Side-chain replacements in a minibinder against an Imm33 domain protein

The target was a bacterial Imm33 domain-containing immunity protein, with the sequence: MAKKFRLKAEDIKPLATGRGACFATDMITCNGKLVGFMYREAPDGPEDSGWRFMAGLEDQDYMDDPANHDVYDVNTIANYDPSIVPLLDEPEGSVFERTPGTKNFRPVTDWAPPED

The starting design was a 68-residue minibinder: QDPQRVSLERLARFQGKSLRRYRRANGDLSESDDYTEEEIRAVLELRKERFKRYYYEYYFEPRGLRRR

Modelled complex:
């Protein structure tokens, strides 16, 4: 099923290239929402950055529908939200949450992705 | 035809450990590195389940927004 992306492919710029791929929800790519929650888990393969991105606005029904998630190049998500770029070198296990209404993220210290 | 999504070949490299584990769990002793689209999609769905579960743990559970 075709997704209605907010950016055109020809408008994607090299903001964070060479960083592999990630999971993200379509609220970022199709609904114009910024990343509100991001974490880095152990990569599953050479194309897996370990990064996972959510808008932080997804309710349970939205998240439960696998059609609302996809695998994207990390650079693609950076084009939808450039504020993630300074964080992309943070190590496996890093967790960040956007301070609502700002461009700033805070580290999350009371949760971490489970280890494999 | 969607240039913003990663190709099937990149999906296989995105989940190499999970694909190898999937074949071994199903008793497939094939020496081929060529995963089928069906295998790649099946493993992707399993990984999507983990992706949503971690968001549930972080976001829904602490706020009392439990699964209905």
């Amino acid at each position: 099923m075709a997704k209605k992306f907010r950016l055109k492919a020809e408008d994607i710029k090299p903001l964070a290239t060479g960083r592999g791929a990630c999971f993200a929800t379509d609220m970022i790519t199709c609904n114009g929402k910024l990343v509100g929650f991001m974490y880095r888990e152990a990569p599953d393969g050479p194309e897996d950055s370990g990064w996972r991105f959510m808008a932080g606005l997804e309710d349970q029904d939205y998240m439960d529908d696998p059609a609302n998630h996809d695998v994207y190049d990390v650079n693609t998500i950076a084009n939808y939200d450039p504020s993630i770029v300074p964080l992309l070198d943070e190590p496996e296990g890093s967790v960040f949450e956007r301070t609502p209404g700002t461009k700033n993220f805070r580290p999350v210290t009371d949760w971490a992705p489970p280890e494999d | 035809q969607d240039p913003q999504r990663v190709s099937l070949e990149r999906l296989a490299r995105f989940q190499g450990k999970s694909l190898r584990r999937y074949r071994r769990a199903n008793g497939d002793l094939s020496e081929s590195d060529d995963y089928t689209e069906e295998e790649i999609r099946a493993v992707l769905e399993l990984r999507k389940e983990r992706f949503k579960r971690y968001y549930y743990e972080y976001y829904f559970e602490p706020r009392g927004l439990r699964r209905r």

All structures and effects on binding described here were computed, not measured.

The site had a hydrophobic centre around target F23, M54 and V71, bordered by an acidic loop carrying D44, E47 and D48. Binder F14, in helix 1, and F51, in helix 2, covered the centre, while binder residues 13 to 18 followed the acidic loop. The binder's N-terminal segment lay against target F5 and Y72, and its tyrosine-rich loop reached target F37, Y39 and W111.

In round 1, Y55N/F60Y was predicted to be very harmful to binding. Binder Y55 had rested against target F37, M54 and M63 and hydrogen-bonded to E58, while binder F60 had touched target D59 and Q60. The variant could not be placed reliably on the target, so its contacts offered no explanation, and neither replacement could be blamed alone. The starting design was kept.

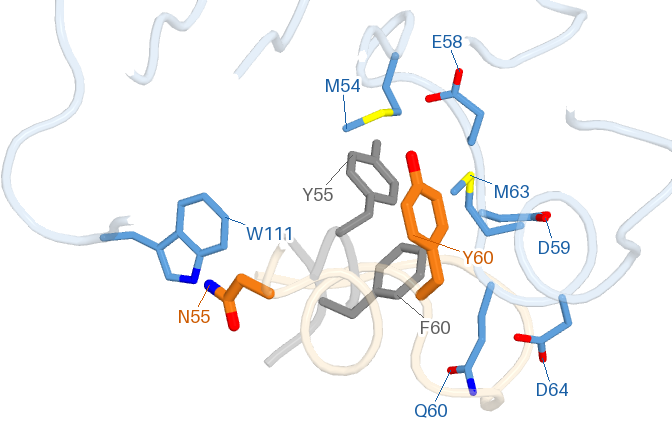
Y55N/F60Y laid onto the earlier pose near target M54, E58 and Q60, with old side chains gray, new ones orange and target residues blue. These views use one predicted model apiece and draw its polar contacts as dashes; only those that persist from model to model count as bonds in the text.

Round 2 compared F60R/R67Q with the starting design, and the two were predicted to bind about equally. Binder R60 exchanged the phenylalanine's packing for a hydrogen bond to the backbone of target G56, and position 67 made no lasting contact in either form. A ring at binder position 60 therefore seemed dispensable, but neither replacement was adopted.

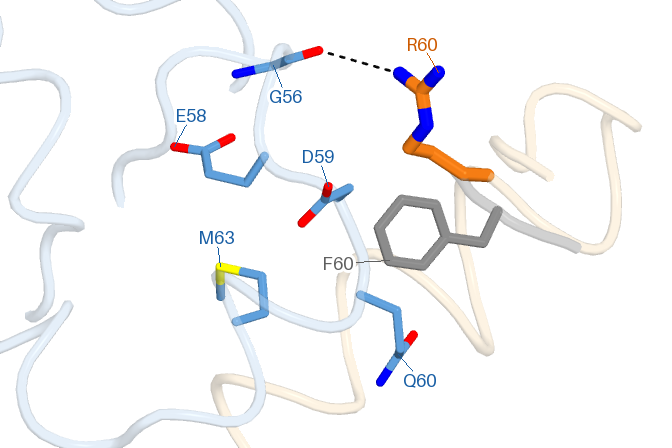
F60R beside target G56, D59 and Q60.

The R13E/F14M mutant of round 3 was expected to bind much as the starting design did, and was set aside. Binder E13 put a like charge beside target E47 where there had been a salt bridge, but kept the backbone hydrogen bond. Binder M14 retained most of the ring's contacts, including target A21, F23 and V71, suggesting that a flexible hydrophobic chain could fill this space.

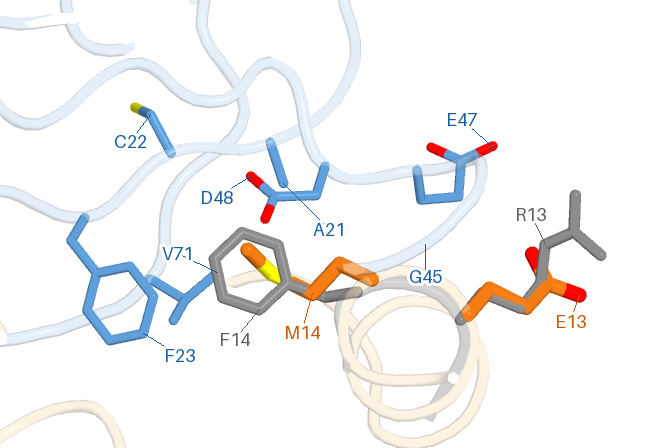
R13E/F14M with target A21, F23, E47 and V71.

In round 4, F14M/G16L was inconsequential for modelled binding and was not kept. Binder M14 reached the same target residues as the phenylalanine. Binder L16 preserved the backbone hydrogen bond to target D44 and added packing against P46, so there appeared to be room for a side chain but little reward.

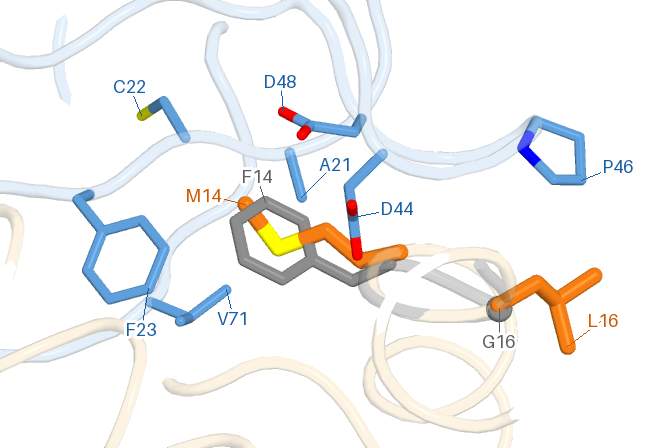
F14M/G16L with target F23, D44, P46 and V71.

Against the starting design, the F14L/Y55E variant of round 5 was predicted to bind far more weakly, and was rejected. No dependable bound arrangement emerged. A branched leucine may have fitted the patch at target F23 poorly, or binder E55 may have been repelled by target E58, but the two effects were not separated.

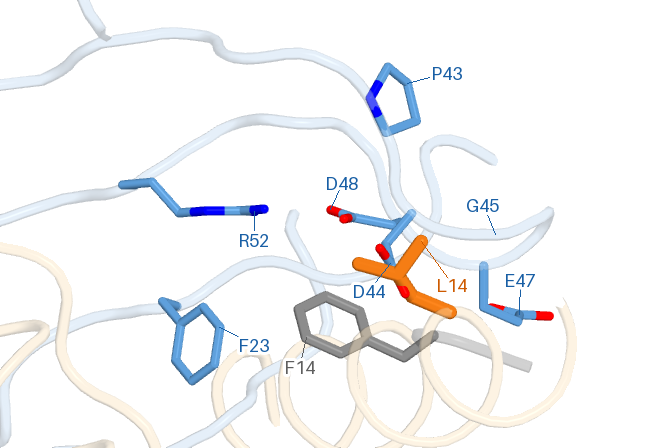
F14L laid onto the earlier pose near target F23, E47 and D48.

The Y54F/Y55H mutant of round 6 was expected to bind about as well as the starting design, which stayed in place. Binder F54 kept target Y39 but lost W111 and P114. Binder H55 still touched target M54, E58 and M63, without reaching F37 or hydrogen-bonding to E58. Neither tyrosine hydroxyl seemed essential.

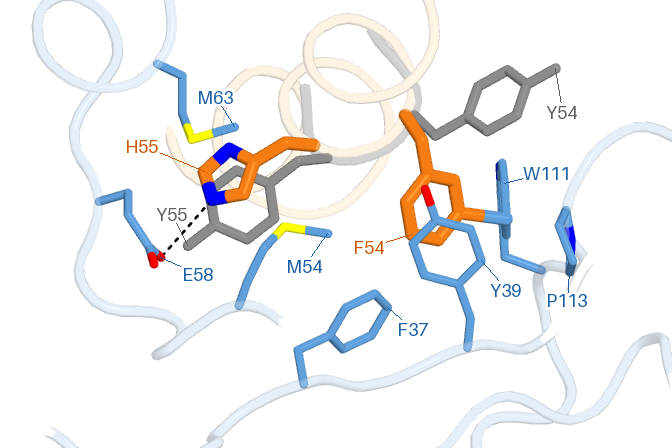
Y54F/Y55H among target F37, Y39, M54 and W111.

In round 7, Q4I/R10K made little difference to predicted binding and was not carried forward. Binder Q4 had hydrogen-bonded to target Y80 and the L7 backbone, whereas isoleucine gained packing against target I12 and Y72, perhaps in compensation. Binder K10 kept the salt bridge to target D73 and lost the one to E47.

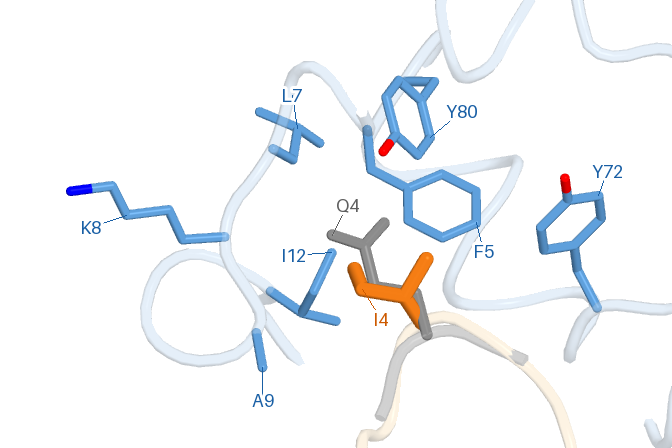
Q4I near target F5, I12, Y72 and Y80.

Round 8 tested R13L/F51P, which bound far more weakly than the starting design in the prediction and was discarded. Binder R13 had paired with target E47, and binder F51 had nestled among target F23, A24, T25, R52, M54 and H69. The variant had no reliable placement. Proline was the likelier cause, because it removes a broad ring and tends to disrupt helices, though it was not tested alone.

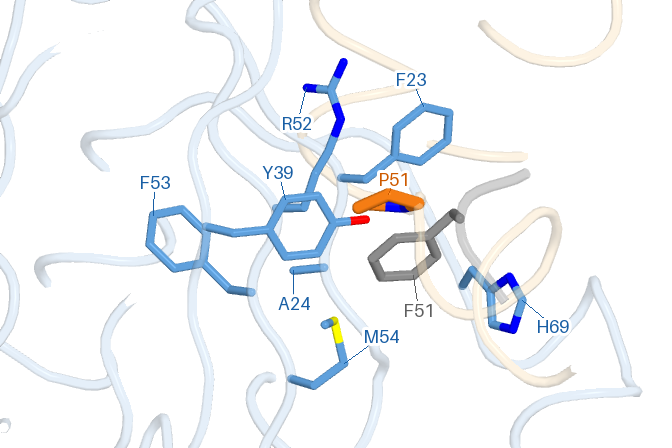
F51P laid onto the earlier pose near target F23, R52, M54 and H69.

The G16K/R47K mutant of round 9 was expected to match the starting design and was not adopted. Binder K16, like the earlier leucine, touched target P46 and held the backbone bond to D44. Binder K47 stayed against target F23 while its salt bridge moved from D48 to D44, suggesting that the acidic loop could accommodate either basic side chain.

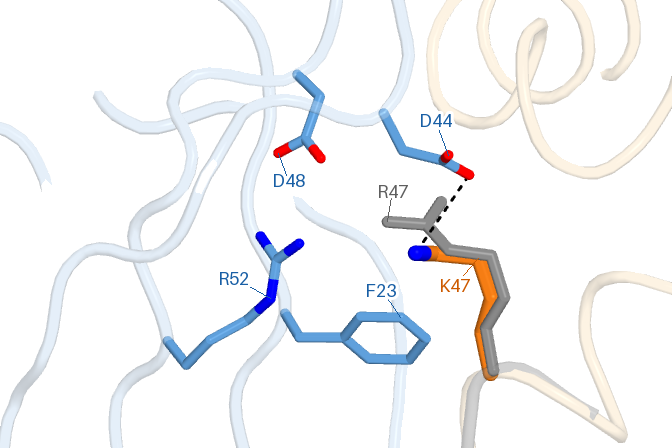
R47K with target F23, D44, D48 and R52.

In round 10, Q4E/S18Y was harmful to computed binding and was dropped. Binder E4 lost the hydrogen bonds to target L7 and Y80, plausibly because glutamate lacks the amide's donor group. Binder Y18 merely leaned on target D44, where serine had hydrogen-bonded through both backbone and side chain. Either loss could have contributed.

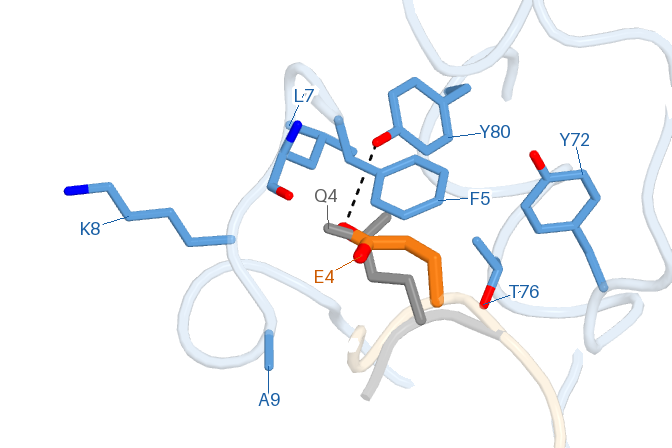
Q4E near target L7, Y72, T76 and Y80.

Relative to the starting design, the Q4D/F14R variant of round 11 was predicted to bind much more weakly, and was rejected. It yielded no trustworthy complex. Arginine at binder position 14 would have brought a charge against target A21, F23 and V71, a cost the neighbouring acids might not repay. The short, charged binder D4 may also have forfeited the glutamine's hydrogen bonds.

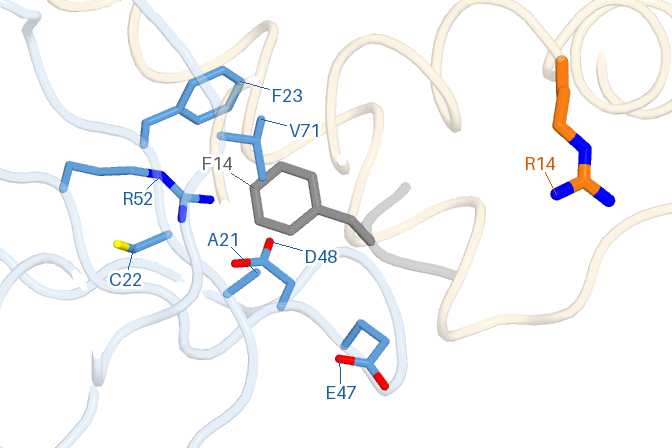
F14R laid onto the earlier pose near target A21, F23, D48 and V71.

The F14M/Q15N mutant of round 12 was expected to bind like the starting design, which remained the best design so far. Binder M14 again covered the hydrophobic patch, this time adding a backbone hydrogen bond to target G45. Binder position 15 only grazed the target with either amide, consistent with the lack of effect.

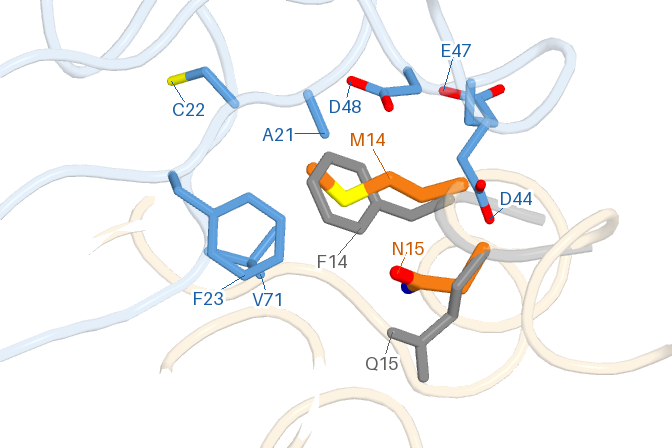
F14M/Q15N with target C22, F23, D44 and V71.

In round 13, K17V/Y58I was strongly detrimental to predicted binding and was not kept. Binder V17 lost its hold on target D44, and the hydrogen bonds from binder G16 and S18 to that residue vanished too. Valine, branched close to the backbone, may have distorted this stretch. However, binder I58 also lost target V108 and the hydrogen bond to E97, while touching F37, Y39 and W111, so the blame could not be assigned.

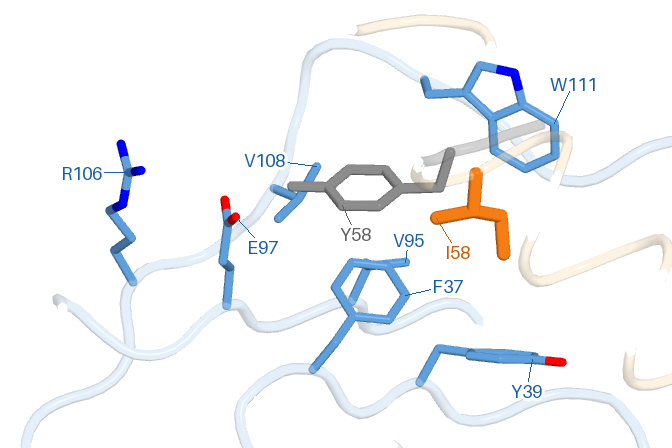
Y58I among target F37, Y39, E97 and W111.

Round 14 set Q15M/Y55N against the starting design, and the variant was predicted to bind more tightly. Binder M15 only brushed target D44, as glutamine had, and binder N55 gave up all the tyrosine's steady contacts, so the replaced residues did not explain the gain. Elsewhere, binder F14 and R50 gained hydrogen bonds to the backbones of target G45 and P114, respectively, perhaps reflecting a shift in fit. Given round 1, the effect of Y55N apparently depended on the accompanying replacement. Q15M/Y55N became the best design so far.

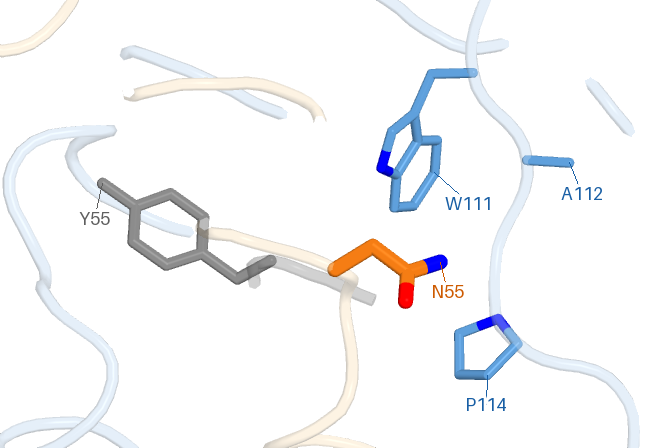
Y55N near target W111, A112 and P114, with the old binder laid onto the new pose.

The R5L/E45M mutant of round 15 was expected to bind more avidly than the best design so far. Binder L5 kept the packing against target F5, D70 and Y72, shedding both a salt bridge to D70 and a like-charge approach to K3. Binder K48 took up a salt bridge with target D70 instead. Binder M45 settled against target P66, which glutamate had scarcely reached. Both nonpolar side chains plausibly suited their surroundings, although their shares were not resolved, and both were carried forward.

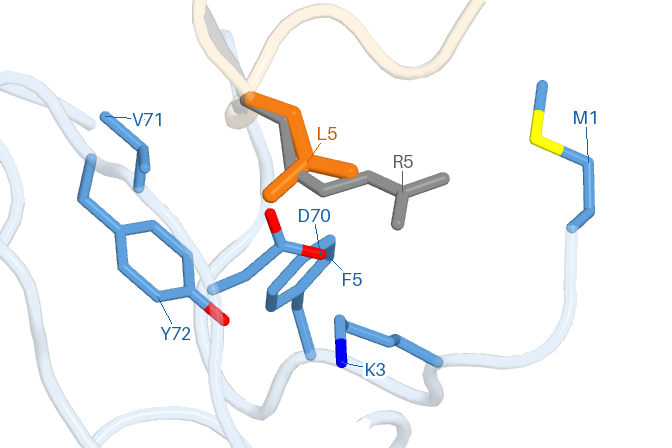
R5L beside target K3, F5, D70 and Y72.

In round 16, L5R/F51P was harmful to modelled binding relative to the round 15 design, and was rejected. Binder R5 regained its salt bridge to target D70, but binder P51 kept only target M63 from the ring's broad footprint. Nearby, binder K48 lost its packing on target F23 and its hydrogen bond to P66. This supported a central role for binder F51, though restoring the arginine may also have cost something.

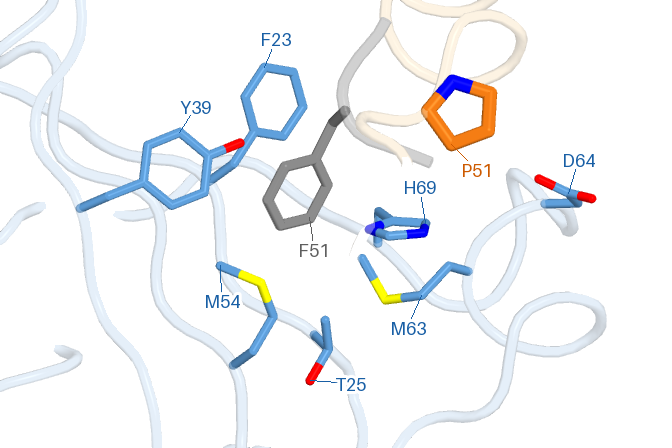
F51P with target F23, T25, M54, M63 and H69.

The best design overall was that of round 15, R5L/Q15M/E45M/Y55N, which was predicted to bind far better than the start. Its sequence was: QDPQLVSLERLARFMGKSLRRYRRANGDLSESDDYTEEEIRAVLMLRKERFKRYNYEYYFEPRGLRRR

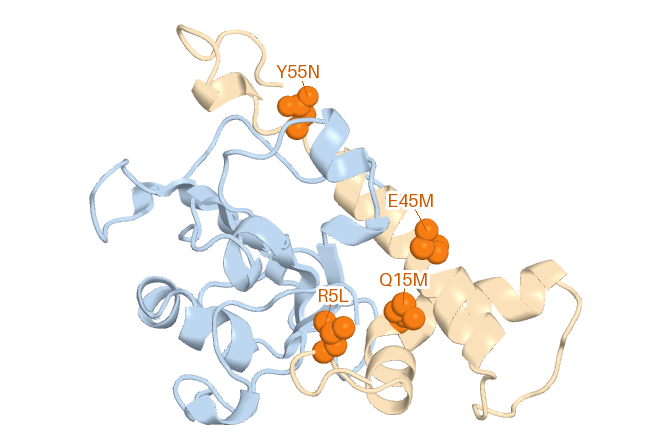
The final complex, with the target pale blue, the binder pale orange and side chains that differ from the start as orange spheres.

Overall, the predictions favored a binder that covered the area around target F23 with two hydrophobic side chains: phenylalanine at position 51, and phenylalanine or methionine at 14. They also favored hydrogen bonds from binder positions 16 to 18 to target D44, with lysine at 17 and serine at 18, and the best design met the surrounding acids with basic residues at 10, 47, 48, 50 and 52. At the edges, binder L5 with M45, facing target F5 and P66, and M15 with N55 were preferred as pairs. Binder position 4 accepted glutamine or isoleucine, and positions 13, 16, 54 and 60 each tolerated some change.

The replacements to avoid in the binder, each seen only alongside another, were proline at 51, arginine or leucine at 14, an acid at 4 or 55, and valine at 17 or tyrosine at 18, where hydrogen bonds to target D44 were lost.